Target, a bacterial NusG-like N-terminal domain-containing protein: MLKVSENPPMVWPEDQSIADFVGTWWVAHTKARNEKAMAWQLVNKRVPYFLPMTWKVSRKSGRTLRSLLPLFPGYVFFCGGQAERLEALKTNRAAAIIPVVDQVRLVRELQPIETVLQLGKPVVPHDYLKVGQRCRVIAGPLMGTEGLIVRTPKETRLVLQVEMLGQAASVEIDYDMVEKIDD

Starting binder: KKKEEIRDLINSFFSSLKNRLKKLSDILSDIRKRVGEVSEEGVEKEESIVITNFIATTILQYKKFLSKLRRIQ

The two are predicted to dock like this:
């Protein structure tokens, strides 16, 4: 499971986007380190899912090693009807199936994360922000996305939050590609 | 050449919508089959959630479609 070719796809079916999925969204809170195994079972059970993952670089014996790891550890997002929910339970890899209170918000929050991952841009976990400058992306492949902007002397990052998890991810973005949105 | 790109984009959008409508129909049919196992109120609530999600994601797909059209022109 450590080789790139042995990782499950981040989105299944692979020829779709999460916005193509039809049904109700749920979040599986998986047992420890079971995200990839559950994703493979969802493929076999034909349950549409999203498992966002990011590269983690480590060094061992002078060599650089890269592992593809869940962006939000312990969570797999899936979509369908009651039959799909049952199949997810039958995996025995979820400690809980979490209902999604705001379905529309979840999809809106996950879609830019999916886009960034499809583009191969570095995406990293980020602290969930209670306050920050809201912005809208006005250019490039993330055009129309709303998020929070965090600037440091070295870079500007777009913070994409997932409210129901209280977690976030960030990606480097040119400040010229965003416009501030009034509070 | 631009006309061909626009036609392909339109065809892709509507092909995706057609597939999603088929899935919606299948899911709604499955929900309706459970009327005897679940209250009528429970069936209606489940249908409402699925339809609302479908509308919301269709709007997202439409916005993405419009964005792609603007890039061609």
């Amino acid at each position: 499971m450590l080789k790139v070719s042995e990782n499950p796809p981040m989105v299944w079916p692979e020829d779709q986007s999460i916005a193509d999925f039809v049904g109700t969204w749920w979040v599986a809170h998986t047992k420890a380190r079971n995200e990839k195994a559950m994703a493979w079972q969802l493929v076999n059970k034909r349950v549409p899912y999203f498992l966002p993952m990011t590269w983690k670089v480590s060094r061992k014996s002078g060599r650089t090693l890269r592992s593809l790891l869940p962006l939000f550890p312990g969570y797999v997002f899936f979509c369908g009807g009651q039959a799909e929910r049952l199949e997810a339970l039958k995996t025995n890899r979820a400690a809980a199936i979490i209902p999604v209170v705001d379905q529309v918000r979840l999809v809106r929050e996950l879609q830019p994360i999916e886009t960034v991952l499809q583009l191969g841009k570095p995406v990293v976990p980020h602290d969930y922000l209670k306050v920050g400058q809201r912005c809208r992306v006005i250019a490039g492949p993330l055009m129309g996305t709303e998020g929070l902007i965090v600037r440091t002397p070295k870079e500007t990052r777009l913070v994409l939050q997932v409210e129901m998890l209280g977690q976030a991810a960030s990606v480097e973005i040119d400040y010229d590609m965003v416009e501030k949105i009034d509070d | 050449k631009k006309k061909e790109e626009i036609r392909d984009l339109i065809n892709s959008f509507f092909s995706s919508l057609k597939n999603r409508l088929k899935k919606l129909s299948d899911i709604l049919s499955d929900i309706r089959k459970r009327v005897g196992e679940v209250s009528e109120e429970g069936v209606e609530k489940e249908e409402s959630i699925v339809i609302t999600n479908f509308i919301a994601t269709t709007i997202l797909q439409y916005k993405k479609f419009l964005s792609k059209l603007r890039r061609i022109q």

The site centered on the target's Ala19, Asp20, Val22 and Gly23, with Gln82 and the helical residues Gln103 and Val104 nearby. The binder addressed it with two helices. Its first helix laid Arg20, Lys23, Leu24 and Ile27 against the target's Val22, while the second contributed Phe54 there and hydrogen bonds from Asn53, Gln61 and Arg71.

All structures and outcomes here were computed, and nothing was measured. Each candidate was made from the baseline, the best design up to that point, and compared with it.

## Candidate 1: Q61N

Q61N scored far below the baseline. Gln61, in the binder's second helix, had rested against the target's Ala19 and hydrogen-bonded to its Asp20. Asparagine keeps the amide but is one carbon shorter, so it may have lacked the reach. The candidate could not be placed reliably on the target, which left that explanation unconfirmed. Gln61 stayed.

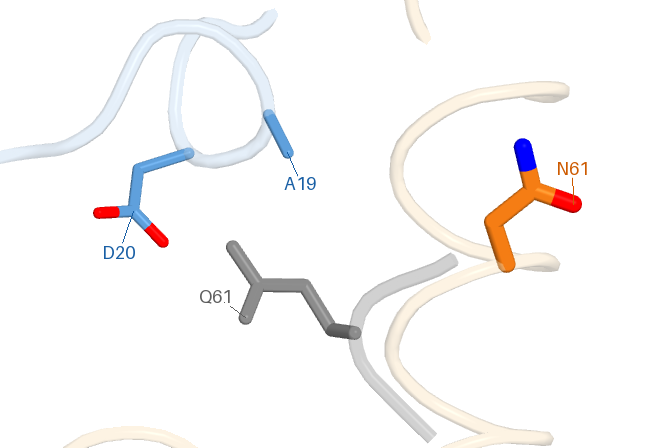
Q61N overlaid on the earlier pose near target Ala19 and Asp20, with the old side chain gray, the new one orange and target residues blue. These views use one predicted model apiece and draw its polar contacts as dashes; the text goes by what most predictions agree on, which may be fewer bonds.

## Candidate 2: R20V and L24F

Together, R20V and L24F were computed to be highly unfavorable. In the first helix, the binder's Arg20 had lain against the target's Asp20 and Val22, and Leu24 also met Val22. Valine removed a long, positive side chain beside an acid, while phenylalanine brought a bulkier ring to a shared contact. Either could have been responsible, and no dependable pose emerged to separate them. Both were dropped.

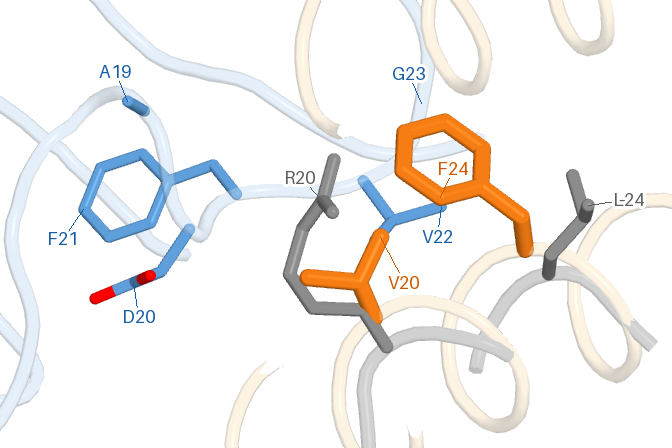
R20V and L24F overlaid on the earlier pose, beside target residues Ala19 through Gly23.

## Candidate 3: S67E

With S67E, the design ranked better. Ser67, late in the binder's second helix, had no consistent partner, and the longer glutamate only grazed the target's Met143. So faint a contact hardly explained the gain, although glutamate generally suits a helix better than serine does. Glu67 entered the baseline.

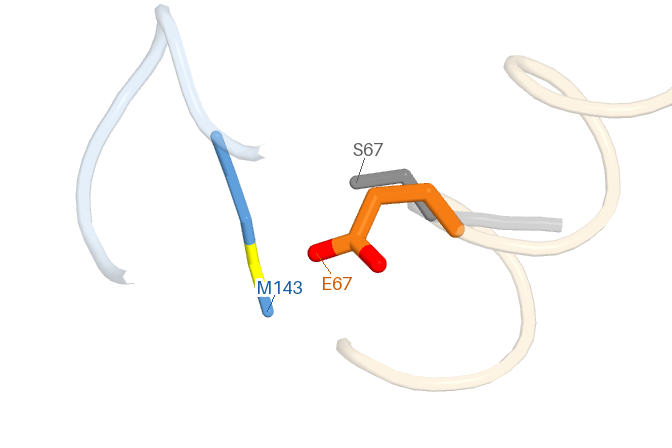
S67E shown with the target's Met143.

## Candidate 4: N19R

N19R scored above the baseline. Asn19, in the binder's first helix, had made no lasting contact, whereas arginine extended far enough to lie against the target's Gln16. That added reach plausibly helped, as might a positive charge near the target's Asp20. Arg19 was carried forward.

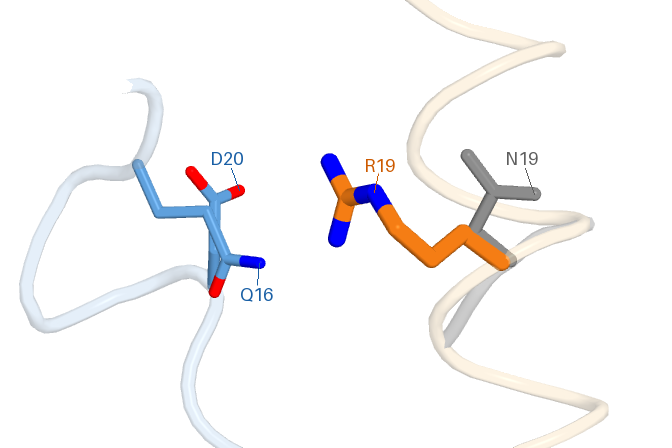
N19R shown with the target's Gln16 and Asp20.

## Candidate 5: L60D and K63E

The pair L60D and K63E ranked far worse. In the binder's second helix, Leu60 had just brushed the target's Gln111, and Lys63 had no regular partner. The changes put two acids about a turn apart, where they might repel each other. With the resulting pose uncertain, neither could be singled out, and the baseline stood.

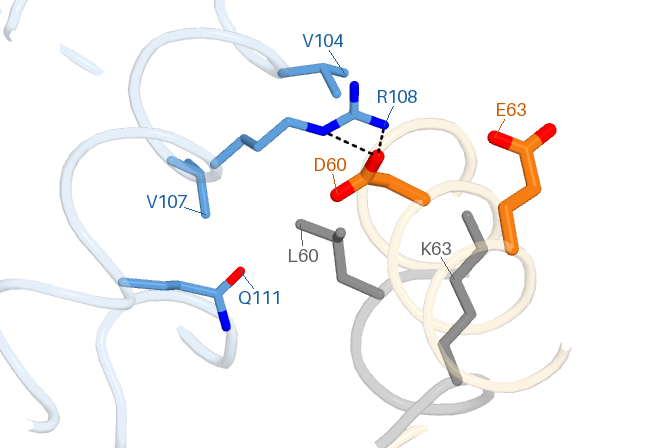
L60D and K63E near the target's Val104, Val107, Arg108 and Gln111.

## Candidate 6: D30R

D30R scored about level with the baseline. Asp30, in the binder's first helix, had been free of stable contacts, and arginine formed a salt bridge with the target's Glu84. The binder's Arg19, Arg20 and Lys23 also gained polar links to the target's Asp20, Ala19 backbone and Gln16, respectively. However, binder Arg20 left target Val22, and binder Ile49 left target Thr24 and Gln103. The gains and losses may have canceled, and the change was not kept.

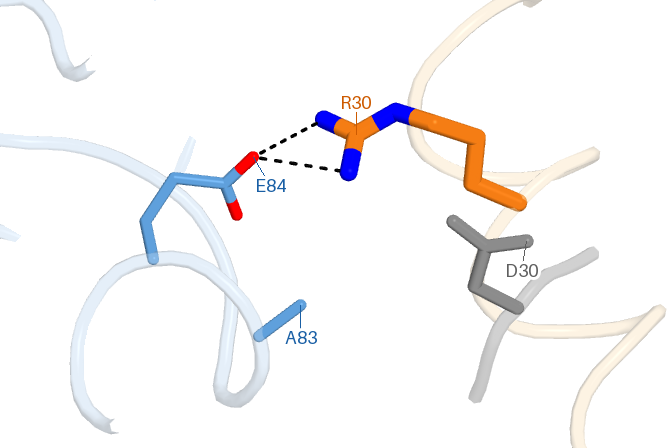
D30R beside the target's Ala83 and Glu84.

## Candidate 7: R34F

R34F was expected to hurt considerably. Arg34, toward the end of the binder's first helix, had leaned on the target's Gln82 in the starting design. A rigid, nonpolar ring may be a poor substitute for a flexible, charged chain beside that polar residue, but the prediction settled on no clear arrangement. Arg34 remained.

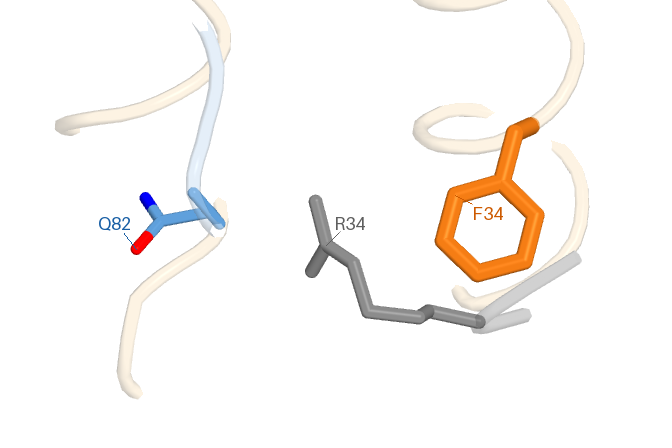
R34F overlaid on the earlier pose next to the target's Gln82.

## Candidate 8: E46D

Shortening an acid with E46D put the design far below the baseline. Glu46, in the binder's second helix, had been packed against the target's Gln82, and the aspartate version had no trustworthy pose. Since the charge was unchanged, lost reach or aspartate's weaker preference for helices was the likelier cause. Glu46 was retained.

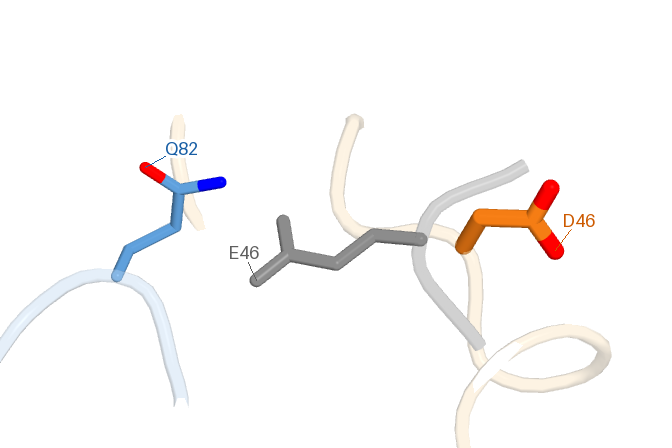
E46D shown with the target's Gln82.

## Candidate 9: K23N

K23N ranked much worse than the baseline. The binder's Lys23 had stretched from the first helix across the target's Val22. Lysine's hydrocarbon stem can cover a nonpolar surface, something the short, polar asparagine probably could not do. The candidate's position on the target was left unresolved, and Lys23 stayed.

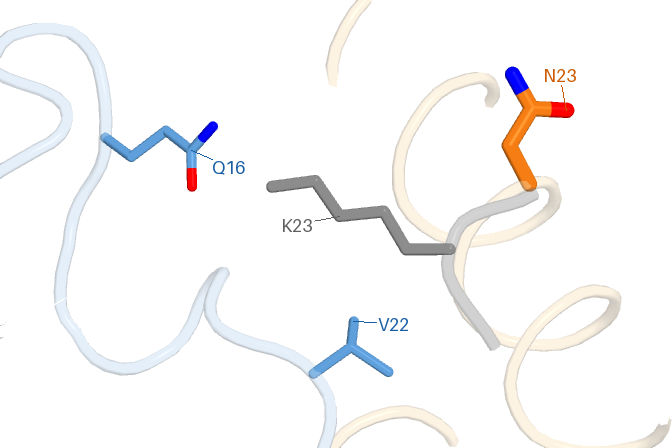
K23N overlaid on the earlier pose near the target's Gln16 and Val22.

## Candidate 10: L60D and R71Y

Combining L60D with R71Y was computed to be strongly unfavorable. Aspartate traded binder Leu60's glancing contact with the target's Gln111 for a salt bridge to its Arg108. Near the binder's C-terminus, Arg71 had no persistent partner in this baseline, while tyrosine settled on the target's Met143. Both new contacts looked chemically reasonable, but the binder's Thr57 lost its hold on the target's Ala19. Attractive local contacts were evidently not enough, and the pair was discarded.

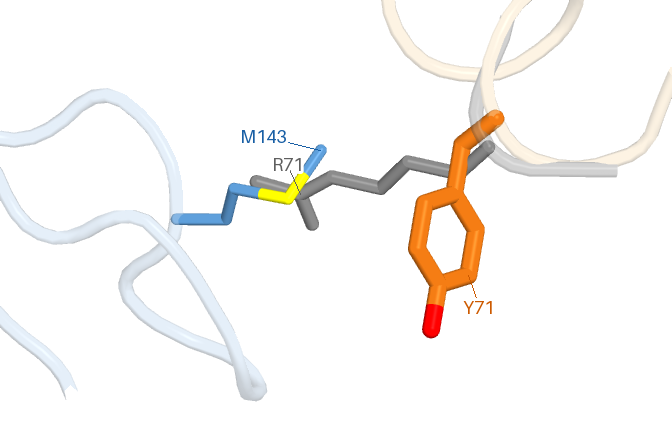
R71Y beside the target's Met143, with the old binder overlaid on the new pose.

## Candidate 11: L60D

On its own, L60D also scored far below the baseline. The binder's light contact with the target's Gln111 disappeared, aspartate found no steady replacement, and binder Thr57 again came away from target Ala19. This change was therefore sufficient for a large loss in this baseline, perhaps by unsettling the neighboring turn of the helix. It could have accounted for candidates 5 and 10 as well. Leu60 was kept.

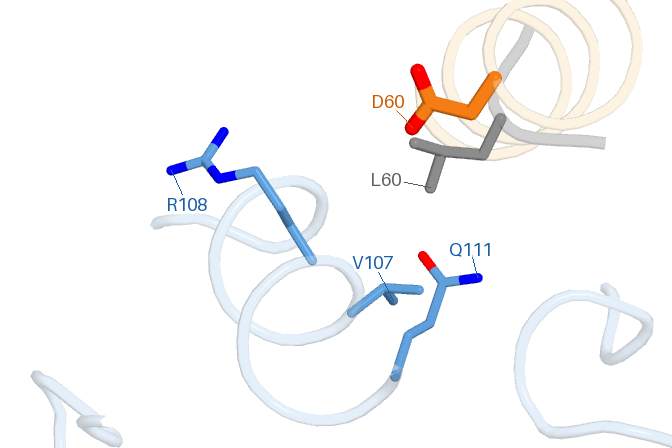
L60D near the target's Val107, Arg108 and Gln111.

## Candidate 12: S16I and T57I

S16I with T57I ranked far worse. Ser16, in the binder's first helix, had hydrogen-bonded to the target's Asp20, which isoleucine, lacking a hydroxyl, could only skim. At binder position 57, contact shifted from the target's Ala19 to its Val107.

Elsewhere, the binder's Arg19, Glu46 and Arg71 gained contacts with the target's Asp20, Gln82 backbone and Met143, respectively. Binder Ile49 lost target Thr24 and Gln103, and binder Ala56 lost target Val104. Replacing a hydrogen-bond donor beside an acid was a plausible cause, though the pair could not establish it. The baseline was unchanged.

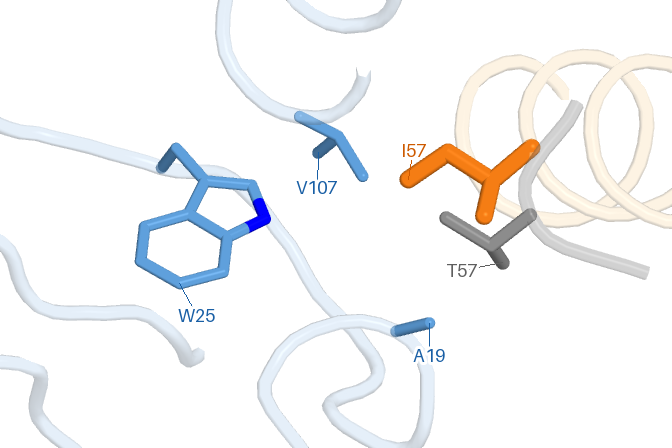
T57I shown with the target's Ala19, Trp25 and Val107.

## Candidate 13: T57I and R71Y

Paired with R71Y, T57I scored above the baseline. The binder's Ile57 gave up threonine's contact with the target's Ala19 and nestled against its Val104 and Val107, a natural match of nonpolar side chains. Where Arg71 had lacked a partner, Tyr71 covered the target's Ile138 and Met143 and hydrogen-bonded to its Glu179.

The binder's Arg19, Arg20 and Lys23 gained the same polar links as in candidate 6, while Ile49 and Ala56 lost the same packing as in candidate 12. Each change had earlier appeared in a losing pair, which cast suspicion on those earlier partners, S16I and L60D. Credit here remained shared, and both changes joined the baseline.

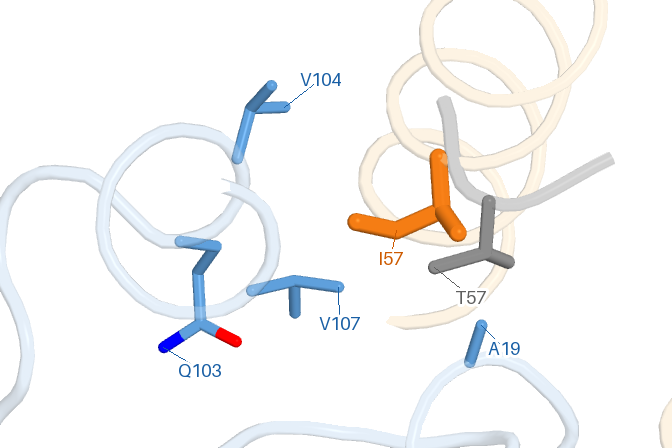
T57I among the target's Ala19, Gln103, Val104 and Val107.

## Candidate 14: K68R

K68R made no appreciable difference to the ranking. Lys68, late in the binder's second helix, had been at the fringe of the target's Met143, and arginine lay more fully against it. Both side chains are long and positive, and the extra contact apparently added little. Lys68 stayed.

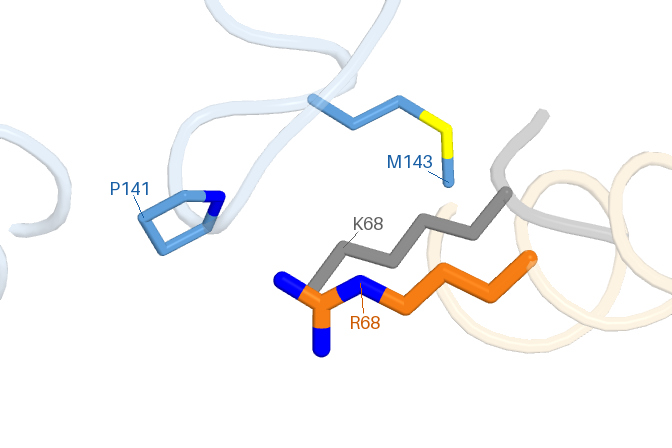
K68R next to the target's Pro141 and Met143.

## Candidate 15: I49E and K64Q

I49E and K64Q together were expected to help. Both lay in the binder's second helix. Glu49 made only marginal contact with the target's Thr24, as isoleucine had, and Gln64 preserved lysine's hydrogen bond to the target's Gln111, while binder Gln61 lost its own bond to that residue.

These contacts did not explain the improvement. Glutamate may have suited a largely exposed position, or removing lysine's charge may have eased repulsion from the target's Arg108. Neither change was tested alone, and both were adopted.

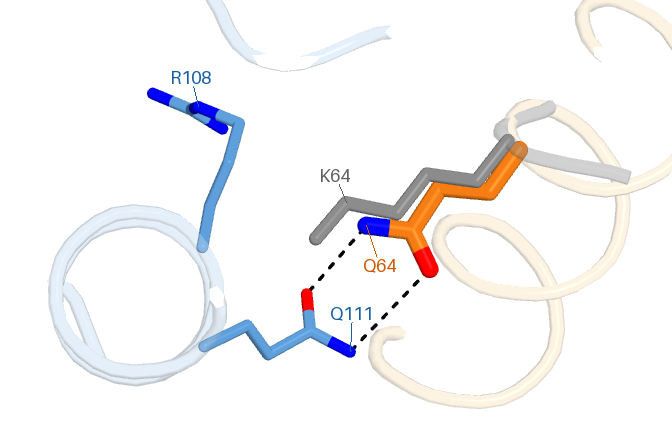
K64Q shown with the target's Arg108 and Gln111.

## Candidate 16: Y71R

The reversion Y71R ranked about the same as the baseline. Like tyrosine, the binder's Arg71 lay on the target's Ile138 and Met143. It added a salt bridge to the target's Glu179 but approached the like-charged Arg136, possibly offsetting the benefit. The ring was thus dispensable here, suggesting that Ile57 mattered more in candidate 13, although the baseline had since changed. Tyr71 remained.

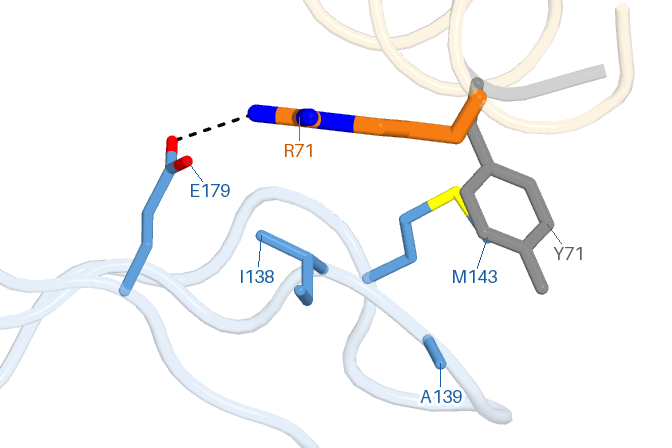
Y71R near the target's Ile138, Ala139, Met143 and Glu179.

## Candidate 17: L60D

In this baseline, L60D was computed to be roughly neutral. The binder's Leu60 now packed against the target's Val104, Val107 and Arg108. Aspartate kept the Val104 contact and formed a salt bridge with Arg108, while both it and binder Ile57 lost Val107.

The salt bridge alone could not explain this tolerance, since candidate 10 had it too. Perhaps the intervening changes, including Ile57, had made the helix less dependent on leucine. The same change could therefore fare very differently in different backgrounds. Leu60 was retained.

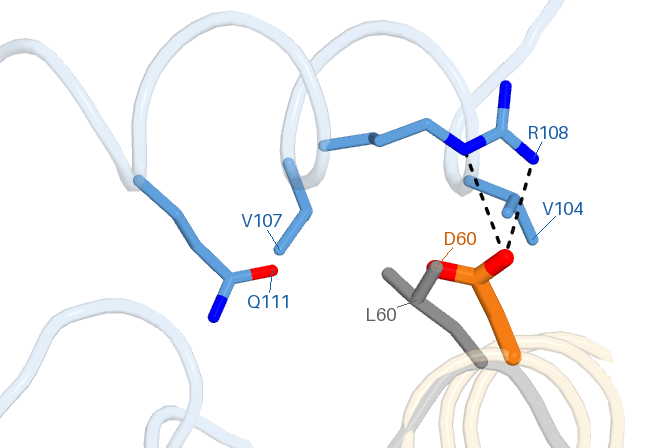
L60D among the target's Val104, Val107, Arg108 and Gln111.

## The resulting design

Candidate 15 was the best overall. It carried N19R, I49E, T57I, K64Q, S67E and R71Y, ranked far better than the starting binder, and had a confidently predicted interface.

Final binder: KKKEEIRDLINSFFSSLKRRLKKLSDILSDIRKRVGEVSEEGVEKEESEVITNFIAITILQYKQFLEKLRYIQ

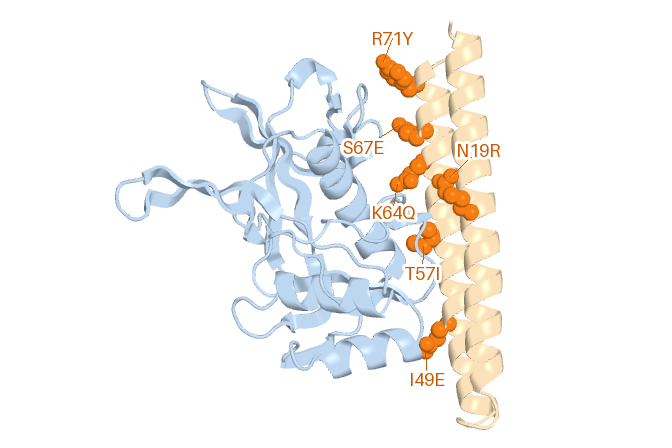
The final complex, with the target pale blue, the binder pale orange and side chains that differ from the start as orange spheres.

## What the target wants

The predictions favored covering the target's Val22 with the binder's Leu24, Ile27 and Phe54 and the long stems of Arg20 and Lys23. Beside that patch, the target's Asp20 suited a hydrogen-bond donor at binder position 16 and a positive side chain at 19. Binder Glu46 reached the target's Gln82, and Asn53, never varied, bonded to the target's Gly23 backbone and Thr24.

Farther along the second helix, the preferred design placed nonpolar residues at 57 and 60 against the target's Val104 and Val107, with a neutral amide at 64 for its Gln111. At binder position 71, either tyrosine or arginine could cover the target's Ile138 and Met143.

The predictions argued against shortening the binder's Lys23, Glu46 or Gln61, placing phenylalanine at 34, or combining R20V with L24F. Isoleucine at 16 was suspect, and aspartate at 60 was neutral at best. New salt bridges did not reliably improve the ranking when packing was lost alongside them.